# Substitutions in a minibinder against a phage tail protein

The target is a phage tail protein from Enterobacteriaceae.

Target sequence: MSTYALIKNNVVINTILWDGTLDDLIIWGDGSFDTAVNIDGIYCGIGFTYDGTKFTDPNAPQPPTSAELYKDELSSLNAQYKADISALQTAWSSAGLFDGTSEASKKSQLQATANARKTQNLADIASLKIKYGV

Starting binder sequence: GKIVFEKILEVEKKGLRRKIRIIRKEDGKIFIGIADADTDQYLSMFPNLDNALKELKKEFNLKDDDEAILKLKELVEEAKKNGESSSYIYIKLN

Backbone model:
């Protein structure tokens, strides 16, 4: 016993369990549908469109475009960069307030870390552009 | 083909309602369909009694001696006989 999609005018009008031959199912239908397709293991429902090979849910959400995916990932990269730089700015201020004779050395290390972070951010953005063909 | 025999058995149990349609076409082929009682949309179709009985028993949790099972057997035997016929039968189970 299998599940069949009953199709009329390229639209699934029903899905039914059927335990007979396709010829007898067509006889039963008597023109109420144009064709029937075994949909065992296939994602299909009433209202789907059928092009002769594939079923499509006309109400399925559209997948995001490459441009939308790039924009979202770029926004995430920018947020991560801002957070990392903000942490370095806090450490810079703390060195000014509390480190005494070690202040210059800590500030020099923070500048090197910030410069490396900037370089990495530019490389991450460049890689992201290649990933999405931008 | 033209339908020459059609009987509808509506079964209700604990709020679940189904119409079982027993049809014979002019070429003698018999079909047993189980449909939603409100929309008349078919959920399953059977070319023979045995699998229709299995589905009805499963859906309503019935035994071989339940009224709906006995009536479906009776209607299918009637469908095998010559002659045109149409009727509607309702059974409510506890």

Every structure and outcome here is a computed prediction, not a laboratory measurement.

## Mutant 1

Does a binder carrying Lys25Arg, Gln41Glu and Leu43Ala outperform the starting design, our first template?

Result: No, it is predicted to underperform.

In the template, Lys25 hydrogen-bonds to the backbone of target Ile27 and Trp28, Gln41 rests against target Asn14, and Leu43 pairs backbone to backbone with target Leu17. The mutant has no reliable placement, and no single substitution can be blamed.

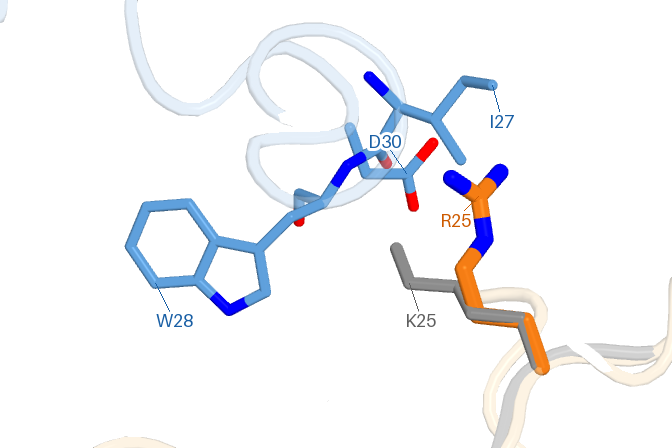
Lys25Arg, overlaid on the template's pose near target Ile27, Trp28 and Asp30, with the old side chain gray, the new one orange and target residues blue. The close-ups each come from a single predicted structure, whose polar contacts are dashed; a bond that most other predictions lack is treated as absent in the text.

## Mutant 2

Do Phe31Tyr, Tyr42Lys and Asn51Lys together strengthen or weaken the complex?

Result: They are predicted to weaken it.

The template's Phe31 lies against target Trp18, Asp24, Ile27 and Trp28. Tyr42 also meets Trp28, while Asn51 hydrogen-bonds to target Asp19. Losing the ring at 42 may hurt, but the mutant's pose is too uncertain to tell.

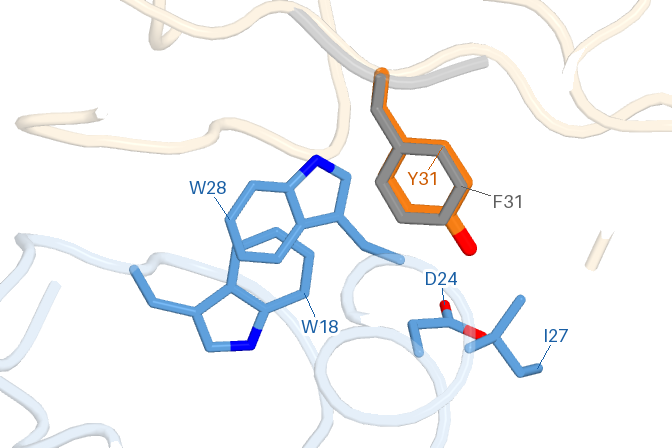
Phe31Tyr, overlaid on the template's pose near target Trp18, Asp24, Ile27 and Trp28.

## Mutant 3

Is Tyr42Leu any cause for concern?

Result: No, it should enhance binding in the model, and this mutant becomes the template.

Leucine keeps this loop position's backbone hydrogen bond to target Asn14 and its contact with Trp28, and adds target Ile16. Its branched, nonpolar side chain plausibly suits these hydrophobic neighbors. Binder Gln41 also switches from resting against Asn14 to hydrogen-bonding with it.

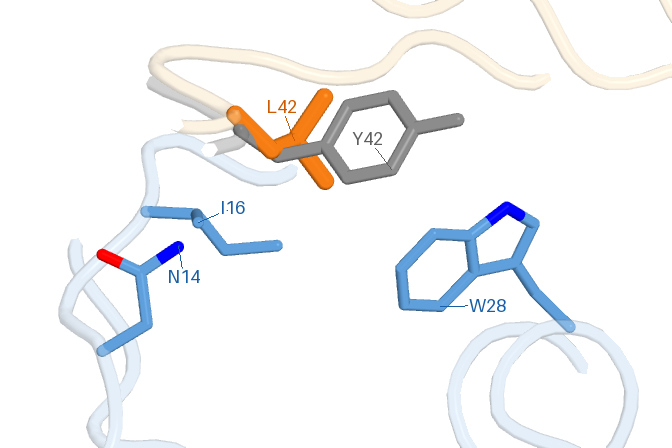
Tyr42Leu with target Asn14, Ile16 and Trp28.

## Mutant 4

Would Phe31Ile be likely to compromise the binder's hold?

Result: Yes, the predicted hold is far weaker.

From the binder's third strand, Phe31 reaches target Trp18, Asp24 and Trp28. Isoleucine is hydrophobic too, but shorter and branched near the backbone, so it may fill this space poorly. No dependable pose emerges to confirm that.

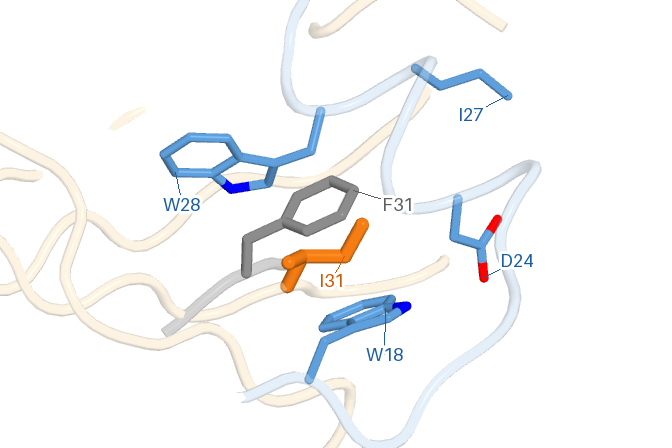
Phe31Ile with target Trp18, Asp24, Ile27 and Trp28.

## Mutant 5

Does the combination of Lys25Met, Leu42Trp and Ser44Leu outperform the template?

Result: No, it falls far behind in the prediction.

Methionine cannot make Lys25's side-chain hydrogen bonds. The other substitutions add bulk where Leu42 meets target Ile16 and Trp28 and where Ser44 meets target Leu17. Crowding is possible, but the mutant cannot be placed with confidence.

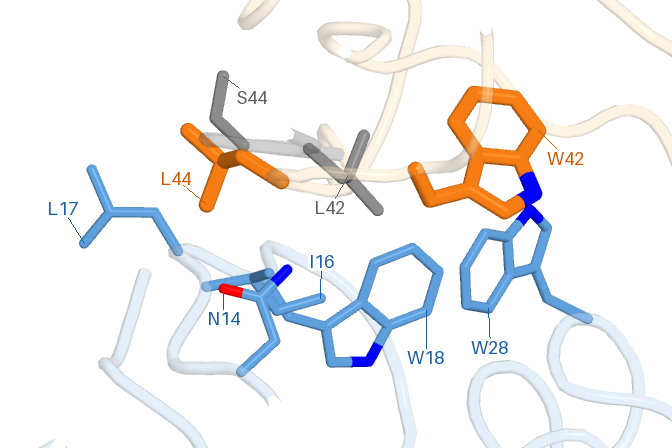
Leu42Trp and Ser44Leu, overlaid on the template's pose near target Asn14, Ile16, Leu17, Trp18 and Trp28.

## Mutant 6

Does Phe31Val strengthen or weaken the complex?

Result: It greatly weakens the modelled complex.

Valine still touches target Trp18 and Trp28 but misses Asp24. Binder Ile23 gains contact with Trp28, while Gly1 and Lys25 lose hydrogen bonds to target Asp30 and Trp28, and Lys29 stops packing against Asp24. A small side chain at 31 seems to unsettle its surroundings.

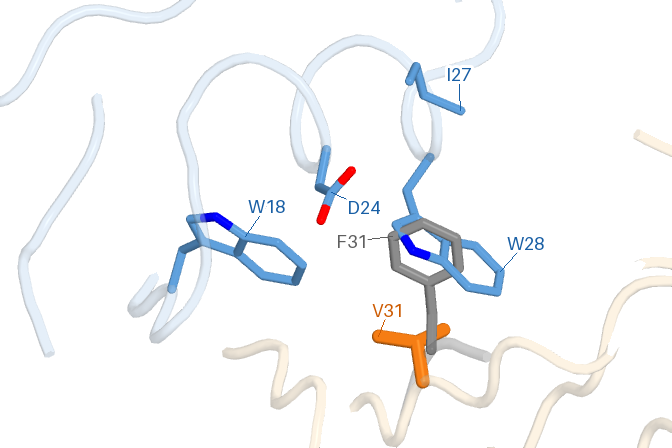
Phe31Val with target Trp18, Asp24, Ile27 and Trp28.

## Mutant 7

Should we worry about Gly1Asn?

Result: Yes, binding is predicted to worsen.

The binder's terminal glycine makes a backbone hydrogen bond to target Asp30. Asparagine loses it and only grazes Asp30 and Ile27, while binder Lys25 slips off target Trp28. The likely problem is that contacts disappear with nothing substantial replacing them.

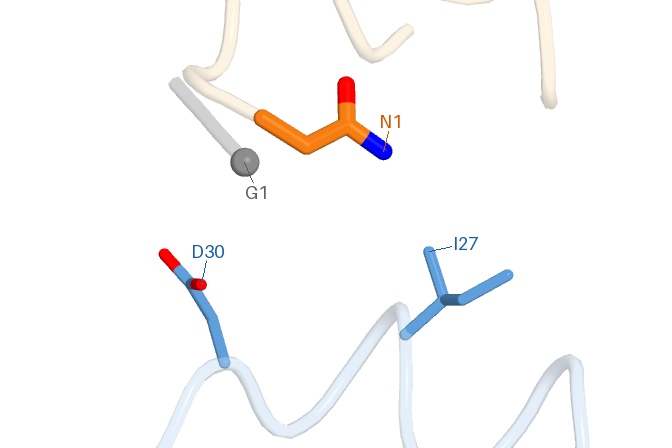
Gly1Asn with target Ile27 and Asp30.

## Mutant 8

Would Phe31Gln, Leu42Gln and Phe46Leu compromise the hold?

Result: Yes, the computed hold is much poorer.

Polar amides replace two hydrophobic side chains that meet target Trp28, and the ring against target Met1 is removed. Lost nonpolar packing is a reasonable explanation, though no trustworthy pose supports it and the substitutions cannot be separated.

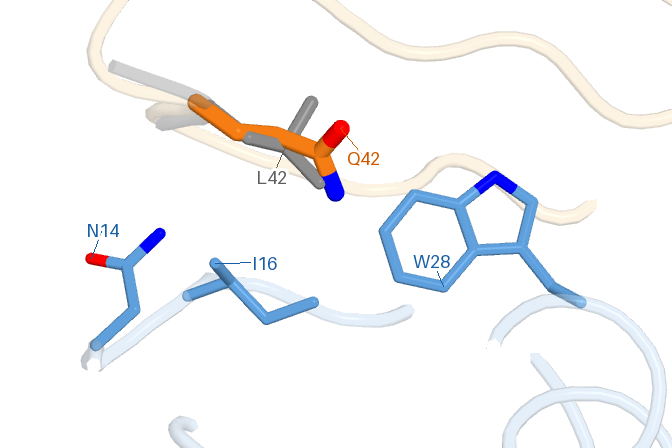
Leu42Gln, overlaid on the template's pose near target Asn14, Ile16 and Trp28.

## Mutant 9

Does a mutant with Lys29Arg, Leu42Pro and Ser44His outperform the template?

Result: No, it is predicted to do far worse.

Arginine preserves the charge facing target Asp24. Proline, however, lacks a backbone NH and could disrupt the hydrogen bond to target Asn14, while histidine adds bulk beside target Leu17. With the pose unresolved, these remain possibilities.

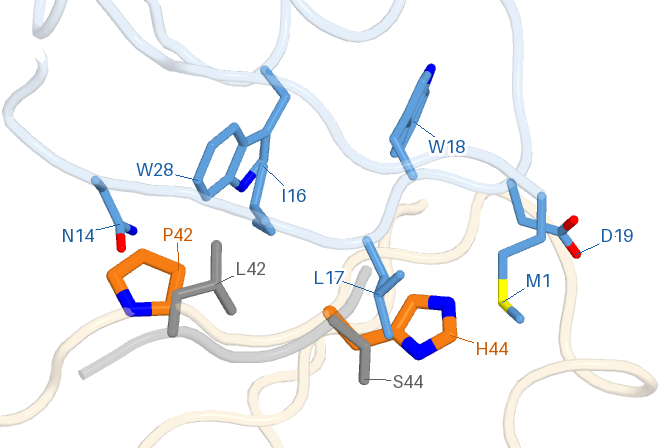
Leu42Pro and Ser44His with target Met1, Asn14, Ile16, Leu17, Trp18, Asp19 and Trp28.

## Mutant 10

Does Lys29Arg alone strengthen or weaken the complex?

Result: The prediction is a weaker complex.

On the third strand, arginine keeps lysine's salt bridge to target Asp24 and its contact with Ile27. It no longer packs against Asp24, and binder Lys25 loses target Trp28. Matching the charge is apparently not enough, perhaps because arginine's broad tip fits differently.

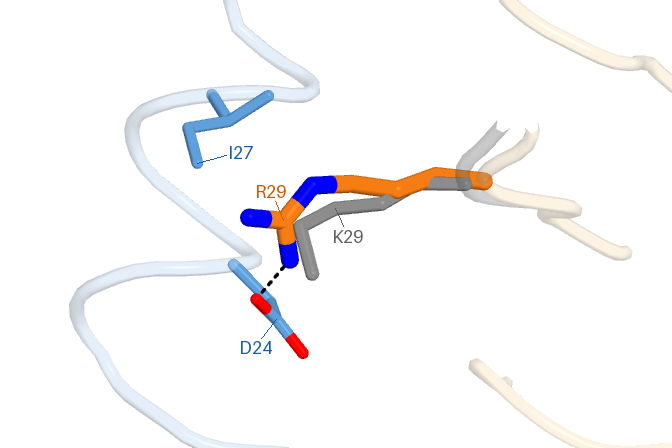
Lys29Arg with target Asp24 and Ile27.

## Mutant 11

Is Phe46His a risk to binding?

Result: No, predicted binding stays about the same, and the template is unchanged.

Histidine keeps this fourth-strand position against target Met1 and adds a hydrogen bond to target Asp19. The new bond brings no clear benefit, possibly because polar groups must give up water to form it.

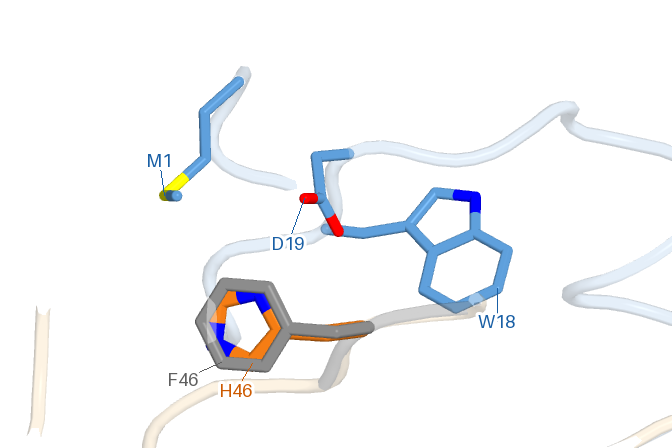
Phe46His with target Met1, Trp18 and Asp19.

## Mutant 12

Would Ile23Glu, Gln41Arg and Leu42Phe compromise the hold?

Result: Unlikely; the predicted hold tightens, and all three enter the template.

Ile23 only brushed target Trp28, whereas glutamate hydrogen-bonds to it. The longer Arg41 keeps a hydrogen bond to target Asn14 and adds packing against both Asn14 and target Ile46. Phe42 retains Asn14 and Trp28 but gives up Ile16.

Binder Lys25 loses its bond to target Ile27, and Lys29 its packing against Asp24. The credit belongs to the three substitutions as a set.

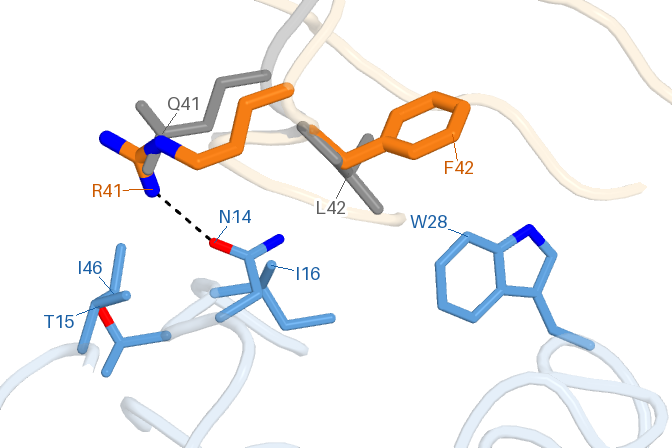
Leu42Phe and Gln41Arg with target Asn14, Thr15, Ile16, Trp28 and Ile46.

## Mutant 13

Do Gly1Phe, Phe31Leu and Phe42Met together outperform the template?

Result: No, predicted performance is on par, so the template stays.

Phe1 trades the bond to target Asp30 for packing against Asp24, Ile27 and Trp28. Leu31 keeps both target tryptophans but loses Asp24 and Ile27, so the new ring may be compensating. Met42 regains target Ile16.

Binder Arg41 and Asn48 gain hydrogen bonds to target Thr15 and Asp19, respectively, while Lys25 leaves Trp28 and Lys29 loses its salt bridge. Gains and losses seem to balance.

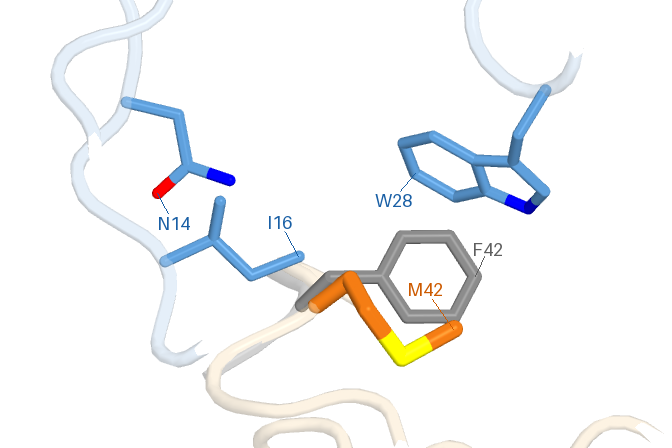
Phe42Met with target Asn14, Ile16 and Trp28.

## Mutant 14

Does Pro47Lys strengthen or weaken the complex?

Result: It greatly strengthens the predicted complex and joins the template.

In this binder loop, proline lay against target Trp18, Asp19 and Gly20. Lysine keeps Trp18, forms a salt bridge with Asp24 and makes a backbone hydrogen bond to Asp19. Its positive charge and the backbone NH that proline lacks both plausibly suit this acidic patch.

Nearby, binder Asn48 gains a backbone bond to Asp19, Phe46 reaches target Leu17, and Asn51 reaches target Met1. Glu23 loses its bond to Trp28.

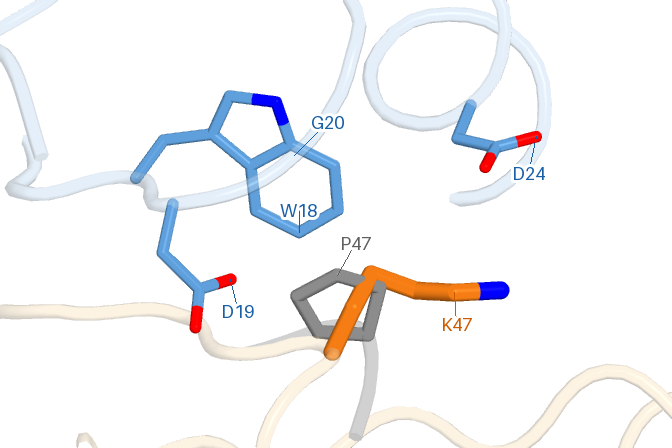
Pro47Lys with target Trp18, Asp19, Gly20 and Asp24.

## Mutant 15

Is there reason to be wary of Phe31Tyr alone?

Result: No, it seems to leave predicted binding unchanged, and it is not carried forward.

Tyrosine preserves the ring's contacts with target Trp18, Asp24 and Trp28 and adds a hydrogen bond to the Asp24 backbone. Binder Glu23 regains its bond to Trp28. Filling the space appears to matter more than these extra bonds.

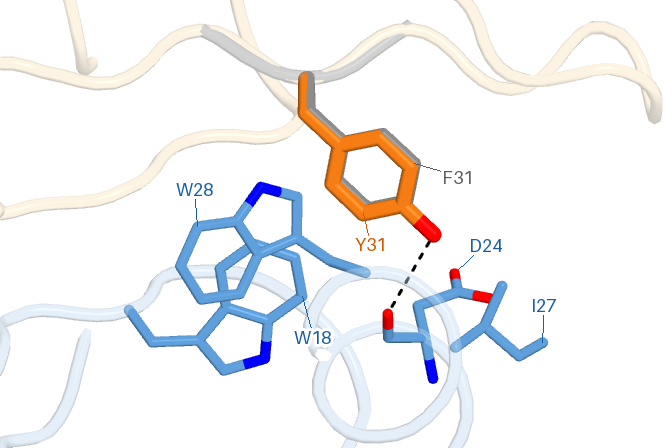
Phe31Tyr with target Trp18, Asp24, Ile27 and Trp28.

## Mutant 16

Would Lys25Val compromise the hold?

Result: Unlikely; the computed hold is about the same, and the template stands.

On the second strand, Lys25 rests against target Trp28, whereas the shorter valine only skims Ile27. Binder Gly1 gains a backbone bond with Ile27, and Glu23 bonds to Trp28 again, which may offset the loss.

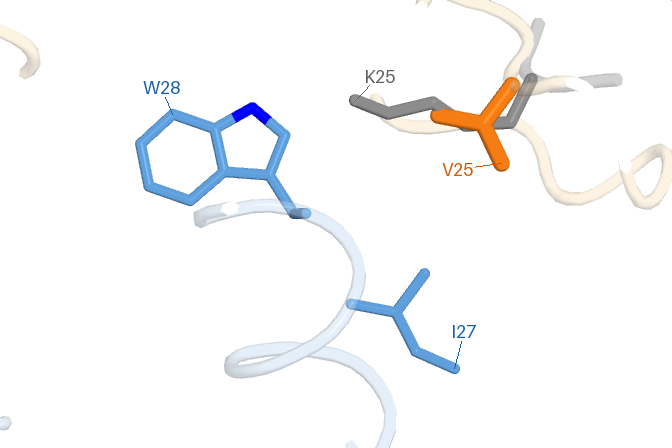
Lys25Val with target Ile27 and Trp28.

## The best design

Mutant 14 is the best overall, with a confidently modelled interface and far better predicted binding than the start. It carries Ile23Glu, Gln41Arg, Tyr42Phe (by way of leucine) and Pro47Lys.

Final binder sequence: GKIVFEKILEVEKKGLRRKIRIERKEDGKIFIGIADADTDRFLSMFKNLDNALKELKKEFNLKDDDEAILKLKELVEEAKKNGESSSYIYIKLN

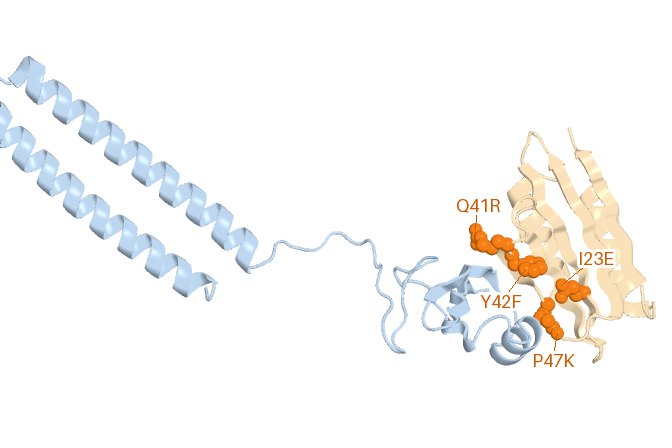
The final complex, with the target pale blue, the binder pale orange and side chains that differ from the start as orange spheres.

## What this target wants

The predictions favor hydrophobic cover for target Trp18 and Trp28, supplied by binder positions 31, 42 and 45. Position 31 takes phenylalanine or tyrosine, with leucine tolerated in one combination. Position 42 suits leucine and, alongside other substitutions, phenylalanine or methionine. Backbone hydrogen bonds from binder 42 to target Asn14, and from 43 and 45 to target Leu17, persist from start to finish.

Around this core, the models favor lysines at 29 and 47 facing target Asp24, and a backbone at 47 free to bond with Asp19. Arg41 belongs to a favorable combination, histidine is tolerated at 46, and valine at 25.

The predictions argue against valine or isoleucine at 31, proline at 47, asparagine at 1 and arginine at 29. Lysine, glutamine, proline and tryptophan at 42 appear only in poorer combinations, so they are suspect without being individually at fault.